The binder covered a mixed surface on the PanD regulatory factor of Escherichia coli: a hydrophobic patch, the start of the chain, and nearby loops rich in arginine. It was an 87-residue minibinder that met this surface with two helices. All structures and outcomes here were computed predictions, and none was measured.

Target sequence: MKLTIIRLEKFSDQDRIDLQKIWPEYSPSSLQVDDNHRIYAARFNERLLAAVRVTLSGTEGALDSLRVREVTRRRGVGQYLLEEVLRNNPGVSCWWMADAGVEDRGVMTAFMQALGFTAQQGGWEKC

Starting binder sequence: QTLEELFNAALELFDAVDDIEPQTDEEAEEVEATLEVNRAAFAEVFFFFFANSDGSASAAARRRARRKLRRIIRRLRRLLRRLLRRQ

This is the structural model for those sequences.
Amino acid sequence: MKLTIIRLEKFSDQDRIDLQKIWPEYSPSSLQVDDNHRIYAARFNERLLAAVRVTLSGTEGALDSLRVREVTRRRGVGQYLLEEVLRNNPGVSCWWMADAGVEDRGVMTAFMQALGFTAQQGGWEKC
Amino acid sequence: QTLEELFNAALELFDAVDDIEPQTDEEAEEVEATLEVNRAAFAEVFFFFFANSDGSASAAARRRARRKLRRIIRRLRRLLRRLLRRQ
Repeated sequence: MKLTIIRLEKFSDQDRIDLQKIWPEYSPSSLQVDDNHRIYAARFNERLLAAVRVTLSGTEGALDSLRVREVTRRRGVGQYLLEEVLRNNPGVSCWWMADAGVEDRGVMTAFMQALGFTAQQGGWEKC
Repeated sequence: QTLEELFNAALELFDAVDDIEPQTDEEAEEVEATLEVNRAAFAEVFFFFFANSDGSASAAARRRARRKLRRIIRRLRRLLRRLLRRQ
């Protein structure tokens, strides 16, 4: 069994179930993707355990809705997910993640700083 | 059952328990306490596979992981049966 980071361009029935568990606040119809609005997910044993949304605009990238399922939290999945997103988008020179909707800002700040982001008003930035 | 099947069976049971609305504060506290203990055990199994994704785990280590997953499954099934009887 291996953890793999994938870009979700098509959603299987199982993917929709797993995404509903990761993001219970989103309706299935609100999860639209194209070349500039992407979903990256961590897949393990054919199941999605974490996901993040990416919005690309020129050389800028925005991250939102980063979520790791409770059953696998604090085991490095979130870090690996974001590392792979950054590596797979080398044309992005500046990354932003807003703090809106973040449950524990202190924990998230430590996490984002470990990834090379700097805390700013309203979020975290890596340029 | 294979280790992979047990892993996904446990995950599905966590999902099923999460979908049940507790009827009382006492029930909600019991459900959360049970989920917390079993999430910790499940995370240990997950970390074992994440750390050994190259397939290096011994047969003995895999047997221990299966036993742990079977225990989690038994506990969550028991909880789920109790919750569904009250609906």

Binder helix 1 ran past the target's Asn45, Arg47, Arg69 and Lys21, while helix 2 faced its Phe44, Val71 and Arg75. Each variant was compared with the parent sequence, meaning the best design up to that point.

## Variant 1: F47N

From what the model said, F47N likely had no effect on binding. In helix 2, Phe47 had rested against target Arg75, whereas the smaller, polar asparagine only grazed target Arg74. The aromatic ring therefore seemed dispensable, but with no gain, the parent sequence was kept.

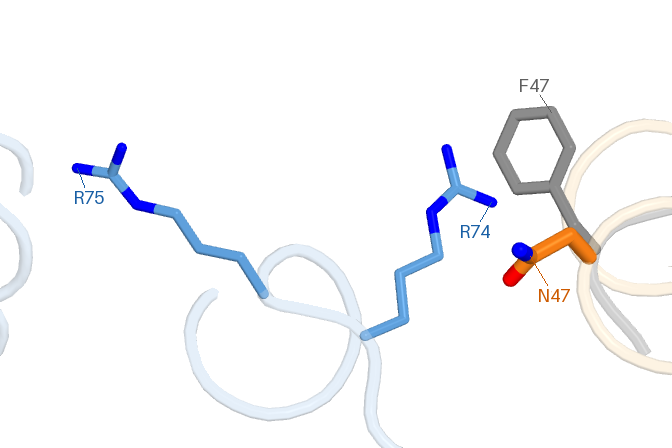
F47N beside target Arg74 and Arg75, with the old side chain in gray, the new one in orange and target residues in blue. These views use one predicted model apiece and draw its polar contacts as dashes; only those that persist from model to model count as bonds in the text.

## Variant 2: N8L+D15Q+D19T+A43D

Per the model, N8L+D15Q+D19T+A43D probably impaired recognition of the target severely, and it was dropped. In helix 1, Asn8 had hydrogen-bonded to target Asn45, Asp15 had formed salt bridges with target Arg47 and Arg69, and Asp19 had paired with target Lys21. Ala43 in helix 2 had made little contact. The variant could not be placed reliably, so its new contacts were unknown. Losing several polar anchors was a plausible cause, though no single substitution could be blamed.

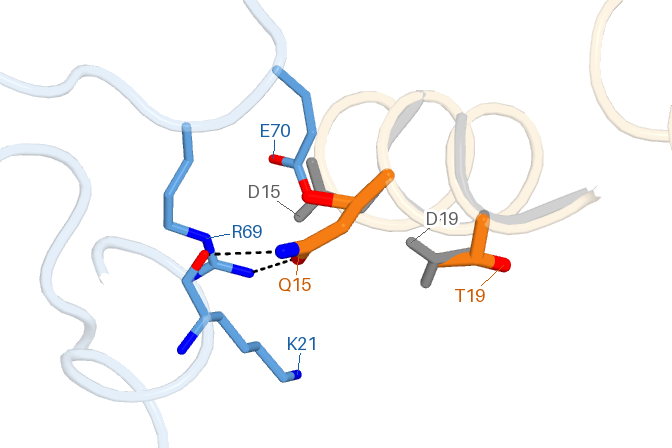
D15Q and D19T near target Lys21, Arg69 and Glu70, with the old binder overlaid on the new pose.

## Variant 3: N8W

In predicted binding, the N8W variant was greatly impaired, and it was discarded. The small amide of binder Asn8 had hydrogen-bonded to both the backbone and side chain of target Asn45 while lying against target Arg47. With tryptophan, no dependable binding arrangement emerged. Its bulky ring presumably could neither fit that space nor reproduce those bonds.

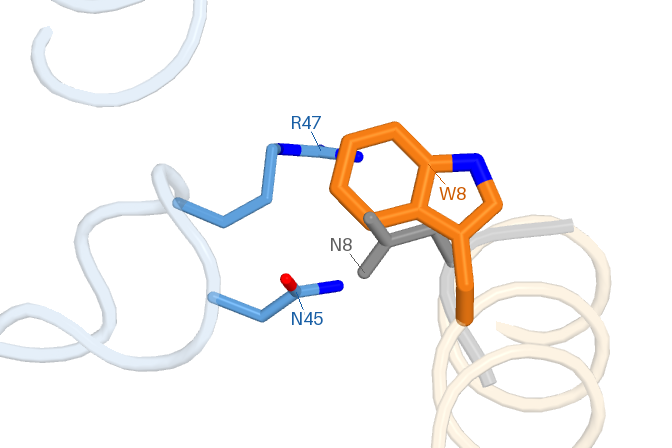
N8W with target Asn45 and Arg47.

## Variant 4: A43D

Following A43D, computed binding was essentially unaltered. Binder Ala43 had only brushed target Val71 and Arg75, while aspartate made a hydrogen bond to target Thr72 and a salt bridge with target Arg74. However, binder Phe46 and Phe47 both lost contact with target Arg75, which may have offset the gain. The parent sequence stayed.

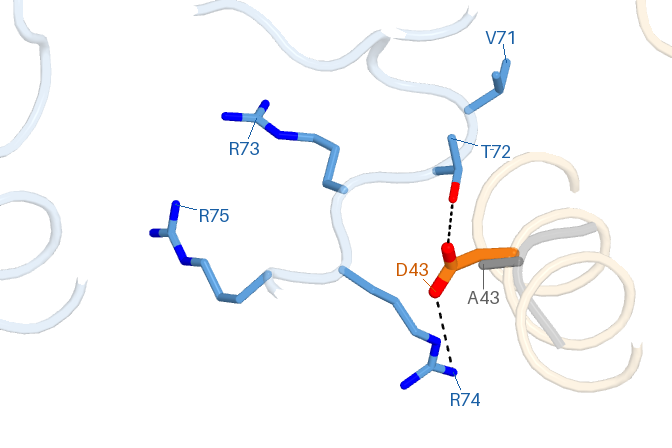
A43D beside the target loop from Val71 to Arg75.

## Variant 5: S53P

For S53P, predicted affinity declined from that of the parent sequence, so serine was retained. Both residues touched target Lys2 from the loop after helix 2. Elsewhere, binder Asp15 lost bonds to target Lys21 and Arg47, and binder Phe47 left target Arg75. Proline restricts the backbone and may have shifted how the binder sat, but the local contact did not explain the decline.

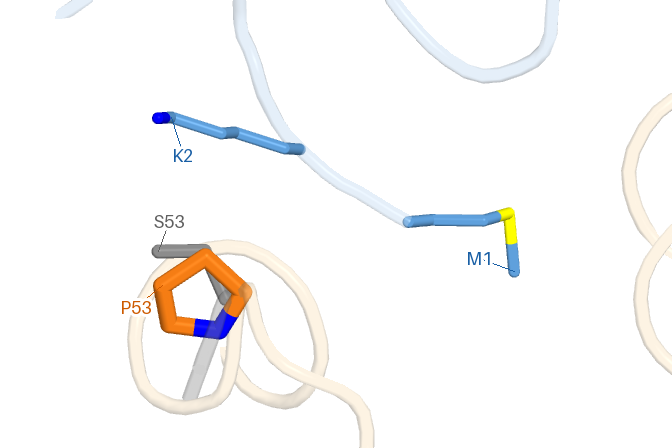
S53P with target Met1 and Lys2.

## Variant 6: L11W+F46I+F47W+S53Y

The model indicated that L11W+F46I+F47W+S53Y likely diminished binding sharply, and the set was rejected. Leu11 in helix 1 had lain against target Arg47 and Arg69, and Phe46 in helix 2 had nestled among target Phe44, Leu49, Thr72, Arg75 and Val77. Binder Phe47 and Ser53 had met target Arg75 and Lys2, respectively. Three side chains grew, so crowding was possible, but the new complex was too uncertain to interpret.

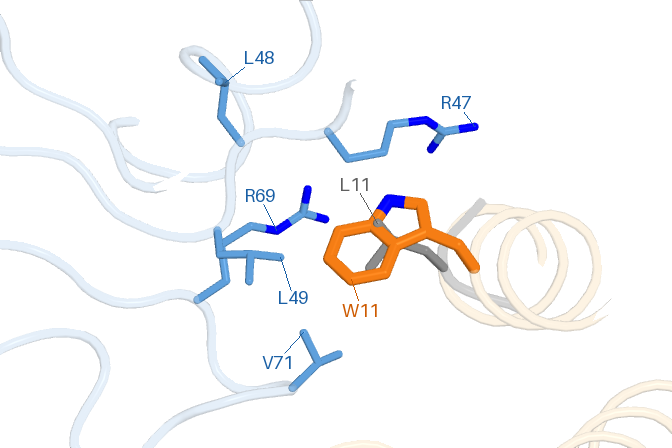
L11W among target Arg47, Leu48, Leu49, Arg69 and Val71.

## Variant 7: E4L

According to the model, E4L probably impaired recognition of the target, and it was not kept. Near the start of helix 1, Glu4 had touched target Met1 and Asn45, with a backbone hydrogen bond to the latter. Leucine preserved these contacts and also reached target Phe44. Among other shifts, binder Glu12 lost its salt bridge to target Arg47, and binder Phe46 and Phe47 left target Arg75. The added hydrophobic contact may have come at the expense of the wider fit.

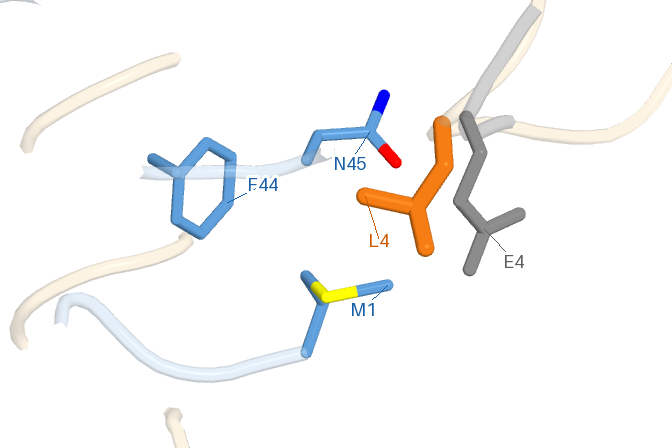
E4L with target Met1, Phe44 and Asn45.

## Variant 8: E12D

In modelled binding, the E12D variant was slightly improved, and it became the parent sequence. Either acid at this helix 1 position formed a salt bridge with target Arg47. Aspartate is one methylene shorter and may have given up less flexibility to make that pair. The contacts themselves showed no clear gain, and binder Phe46 lost touch with target Arg75.

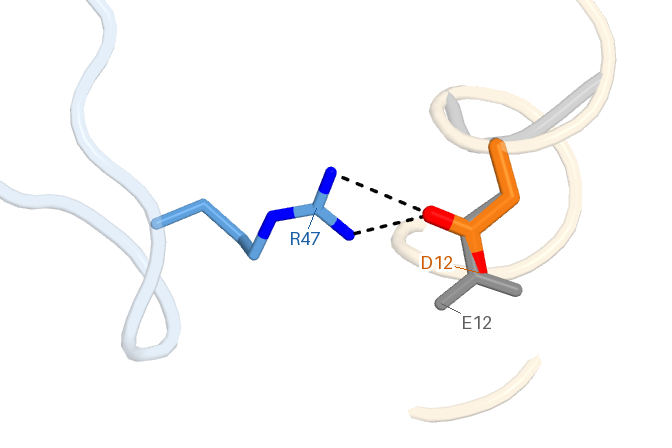
E12D with target Arg47.

## Variant 9: A43N

After A43N, predicted binding was about the same. Binder Ala43 had scarcely reached target Val71, whereas asparagine hydrogen-bonded to that residue's backbone. One new bond may only have repaid the cost of stripping water from the amide. The parent sequence kept alanine.

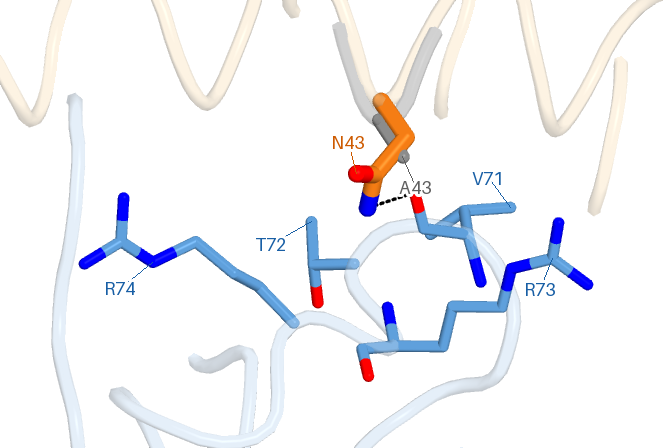
A43N with target Val71, Thr72, Arg73 and Arg74.

## Variant 10: E4G

For E4G, computed affinity showed a slight improvement over the parent sequence, and the substitution was carried forward with E12D. Glycine gave up packing against target Asn45 but kept the backbone hydrogen bond, and binder Phe46 regained target Arg75. Together with E4L, this suggested that position 4 worked mainly through its backbone and needed neither charge nor hydrophobic bulk.

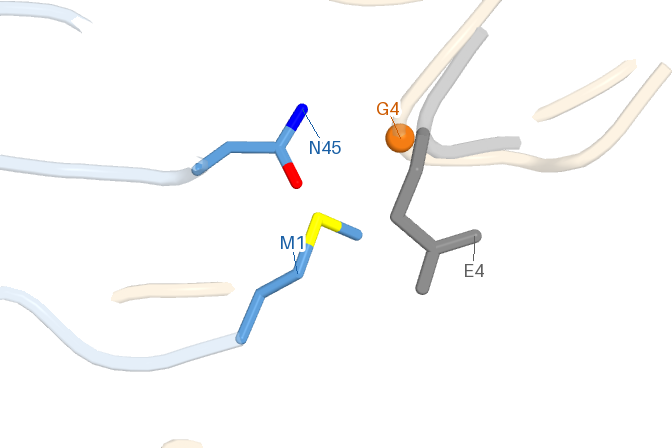
E4G with target Met1 and Asn45.

## Variant 11: A43N in the Gly4 background

From what the model said, A43N likely had no effect on binding in this parent sequence either, and it was set aside. Binder Ala43 had leaned on target Arg75, while asparagine met target Thr72 and hydrogen-bonded to the backbone of target Arg73. Binder Phe46 and Phe49 lost contact with target Arg75 and Phe44, respectively, perhaps cancelling the benefit.

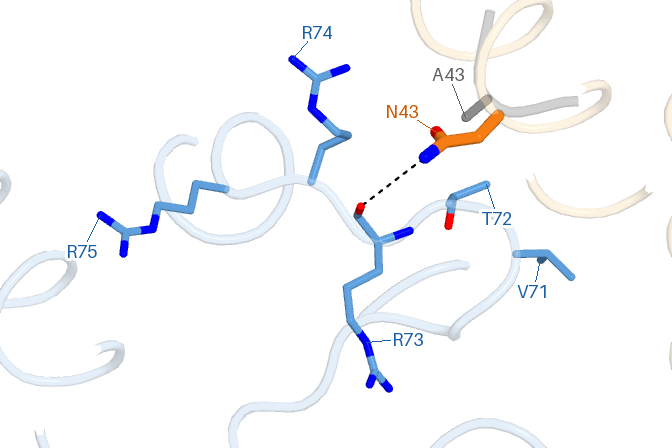
A43N beside target residues Val71 through Arg75.

## Variant 12: F7H+F46G+F50V+S53E

Per the model, F7H+F46G+F50V+S53E probably impaired recognition, and it was not adopted. In helix 1, His7 kept phenylalanine's contact with target Phe44 and added a hydrogen bond to target Arg75, while binder Glu53 still met target Lys2. Binder Gly46 lost the broad packing of Phe46, and Val50 no longer reached target Leu3, Gly76 or Tyr80. Hydrogen bonds from binder Gly4 and Asn8 to target Asn45 also disappeared. Hollowing out the hydrophobic face of helix 2 was a likely cause, though it was not tested alone.

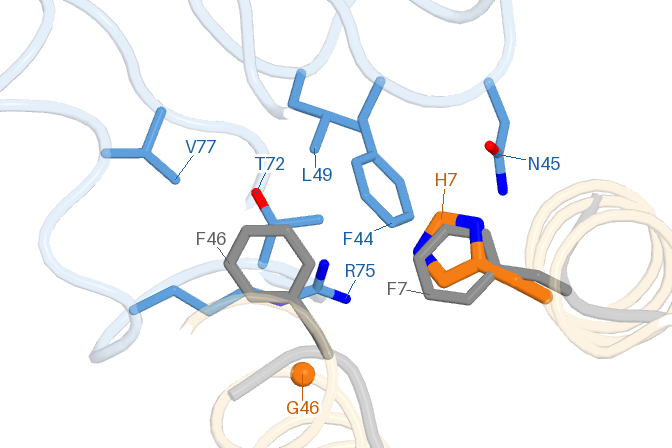
F46G and F7H with target Phe44, Asn45, Leu49, Thr72, Arg75 and Val77.

## Variant 13: L3V+D12Q+R39Y+F47E

In expected binding, the L3V+D12Q+R39Y+F47E variant was heavily impaired, and the parent sequence stood. In helix 1, Val3 largely lost leucine's contact with target Met1, and neutral Gln12 gave up the salt bridge to target Arg47. In helix 2, Tyr39 lay against target Glu70, Val71 and Arg73 but lacked arginine's charge pairing with Glu70. Binder Glu47 traded a faint contact with target Arg75 for a salt bridge to target Arg74, which apparently could not make up for the combined losses.

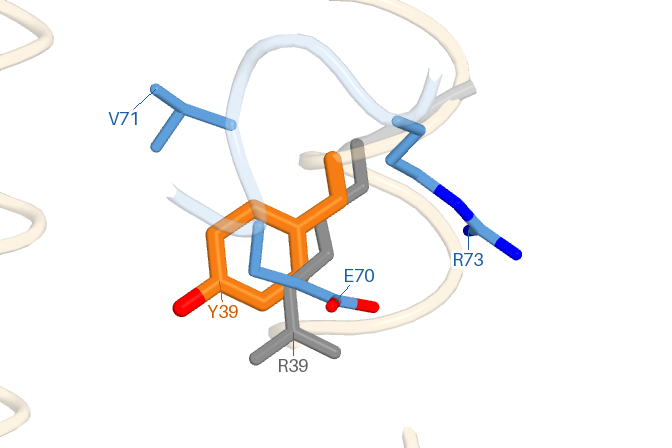
R39Y with target Glu70, Val71 and Arg73.

## Variant 14: L3I+A43N+F47G+F50L

Following L3I+A43N+F47G+F50L, predicted binding was enhanced, and all four substitutions were kept. Where alanine had simply touched target Arg75, binder Asn43 hydrogen-bonded to it and to the backbones of target Val71 and Arg73. Binder Leu50 kept contact with target Leu3 and exchanged target Gly76 and Tyr80 for Phe44. Binder Ile3 only skimmed target Met1, and Gly47, like the phenylalanine before it, hardly met target Arg75. Since A43N alone had been neutral, its smaller neighbours may have let it settle against the loop, but no substitution could be credited individually.

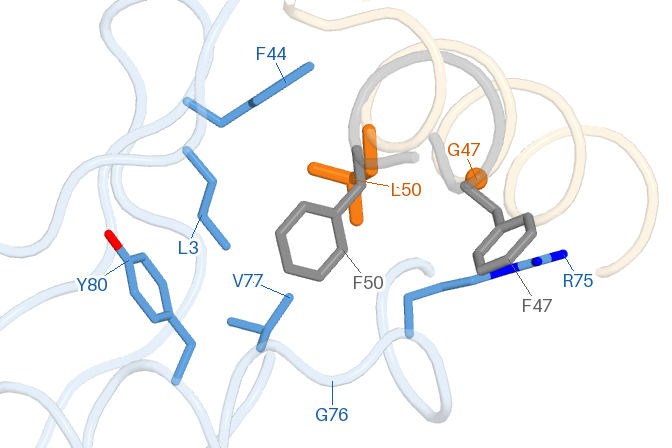
F50L and F47G with target Leu3, Phe44, Arg75, Gly76, Val77 and Tyr80.

## What the predictions favored

The best design overall was variant 14, which carried L3I+E4G+E12D+A43N+F47G+F50L. It was predicted to bind far better than the start, with a confidently modelled interface.

Final binder sequence: QTIGELFNAALDLFDAVDDIEPQTDEEAEEVEATLEVNRAAFNEVFGFFLANSDGSASAAARRRARRKLRRIIRRLRRLLRRLLRRQ

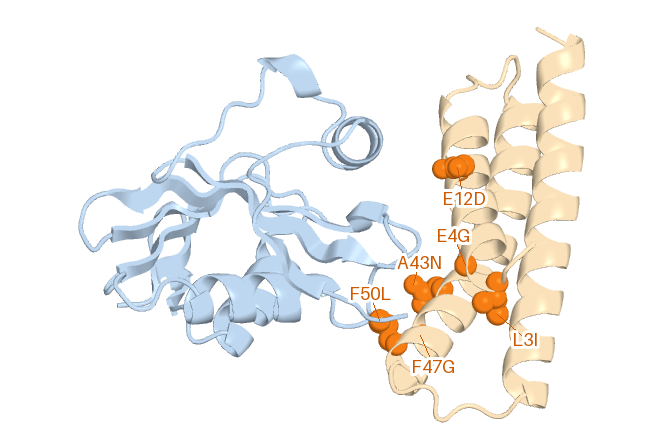
The final complex, with the target in pale blue, the binder in pale orange and side chains that differ from the start as orange spheres.

On helix 1, the predictions favored a small amide at position 8 to bond with target Asn45, and acids at 12, 15 and 19 facing target Arg47, Arg69 and Lys21. Aspartate was slightly preferred at 12, as was glycine at 4. Binder Phe7, Leu11 and Phe14 supplied hydrophobic contact, though none was tested alone.

On helix 2, the favored design covered target Phe44 with Phe46, Phe49 and Leu50, met target Val71 with Phe42, and paired target Glu70 with Arg39. Binder position 47 needed no aromatic ring, and Asn43 was part of a gain only when other substitutions accompanied it.

The predictions disfavored tryptophan at binder position 8, leucine at 4 and proline at 53, along with combinations that removed the existing salt bridges or replaced Phe46. An extra contact was seldom enough when established ones were lost elsewhere.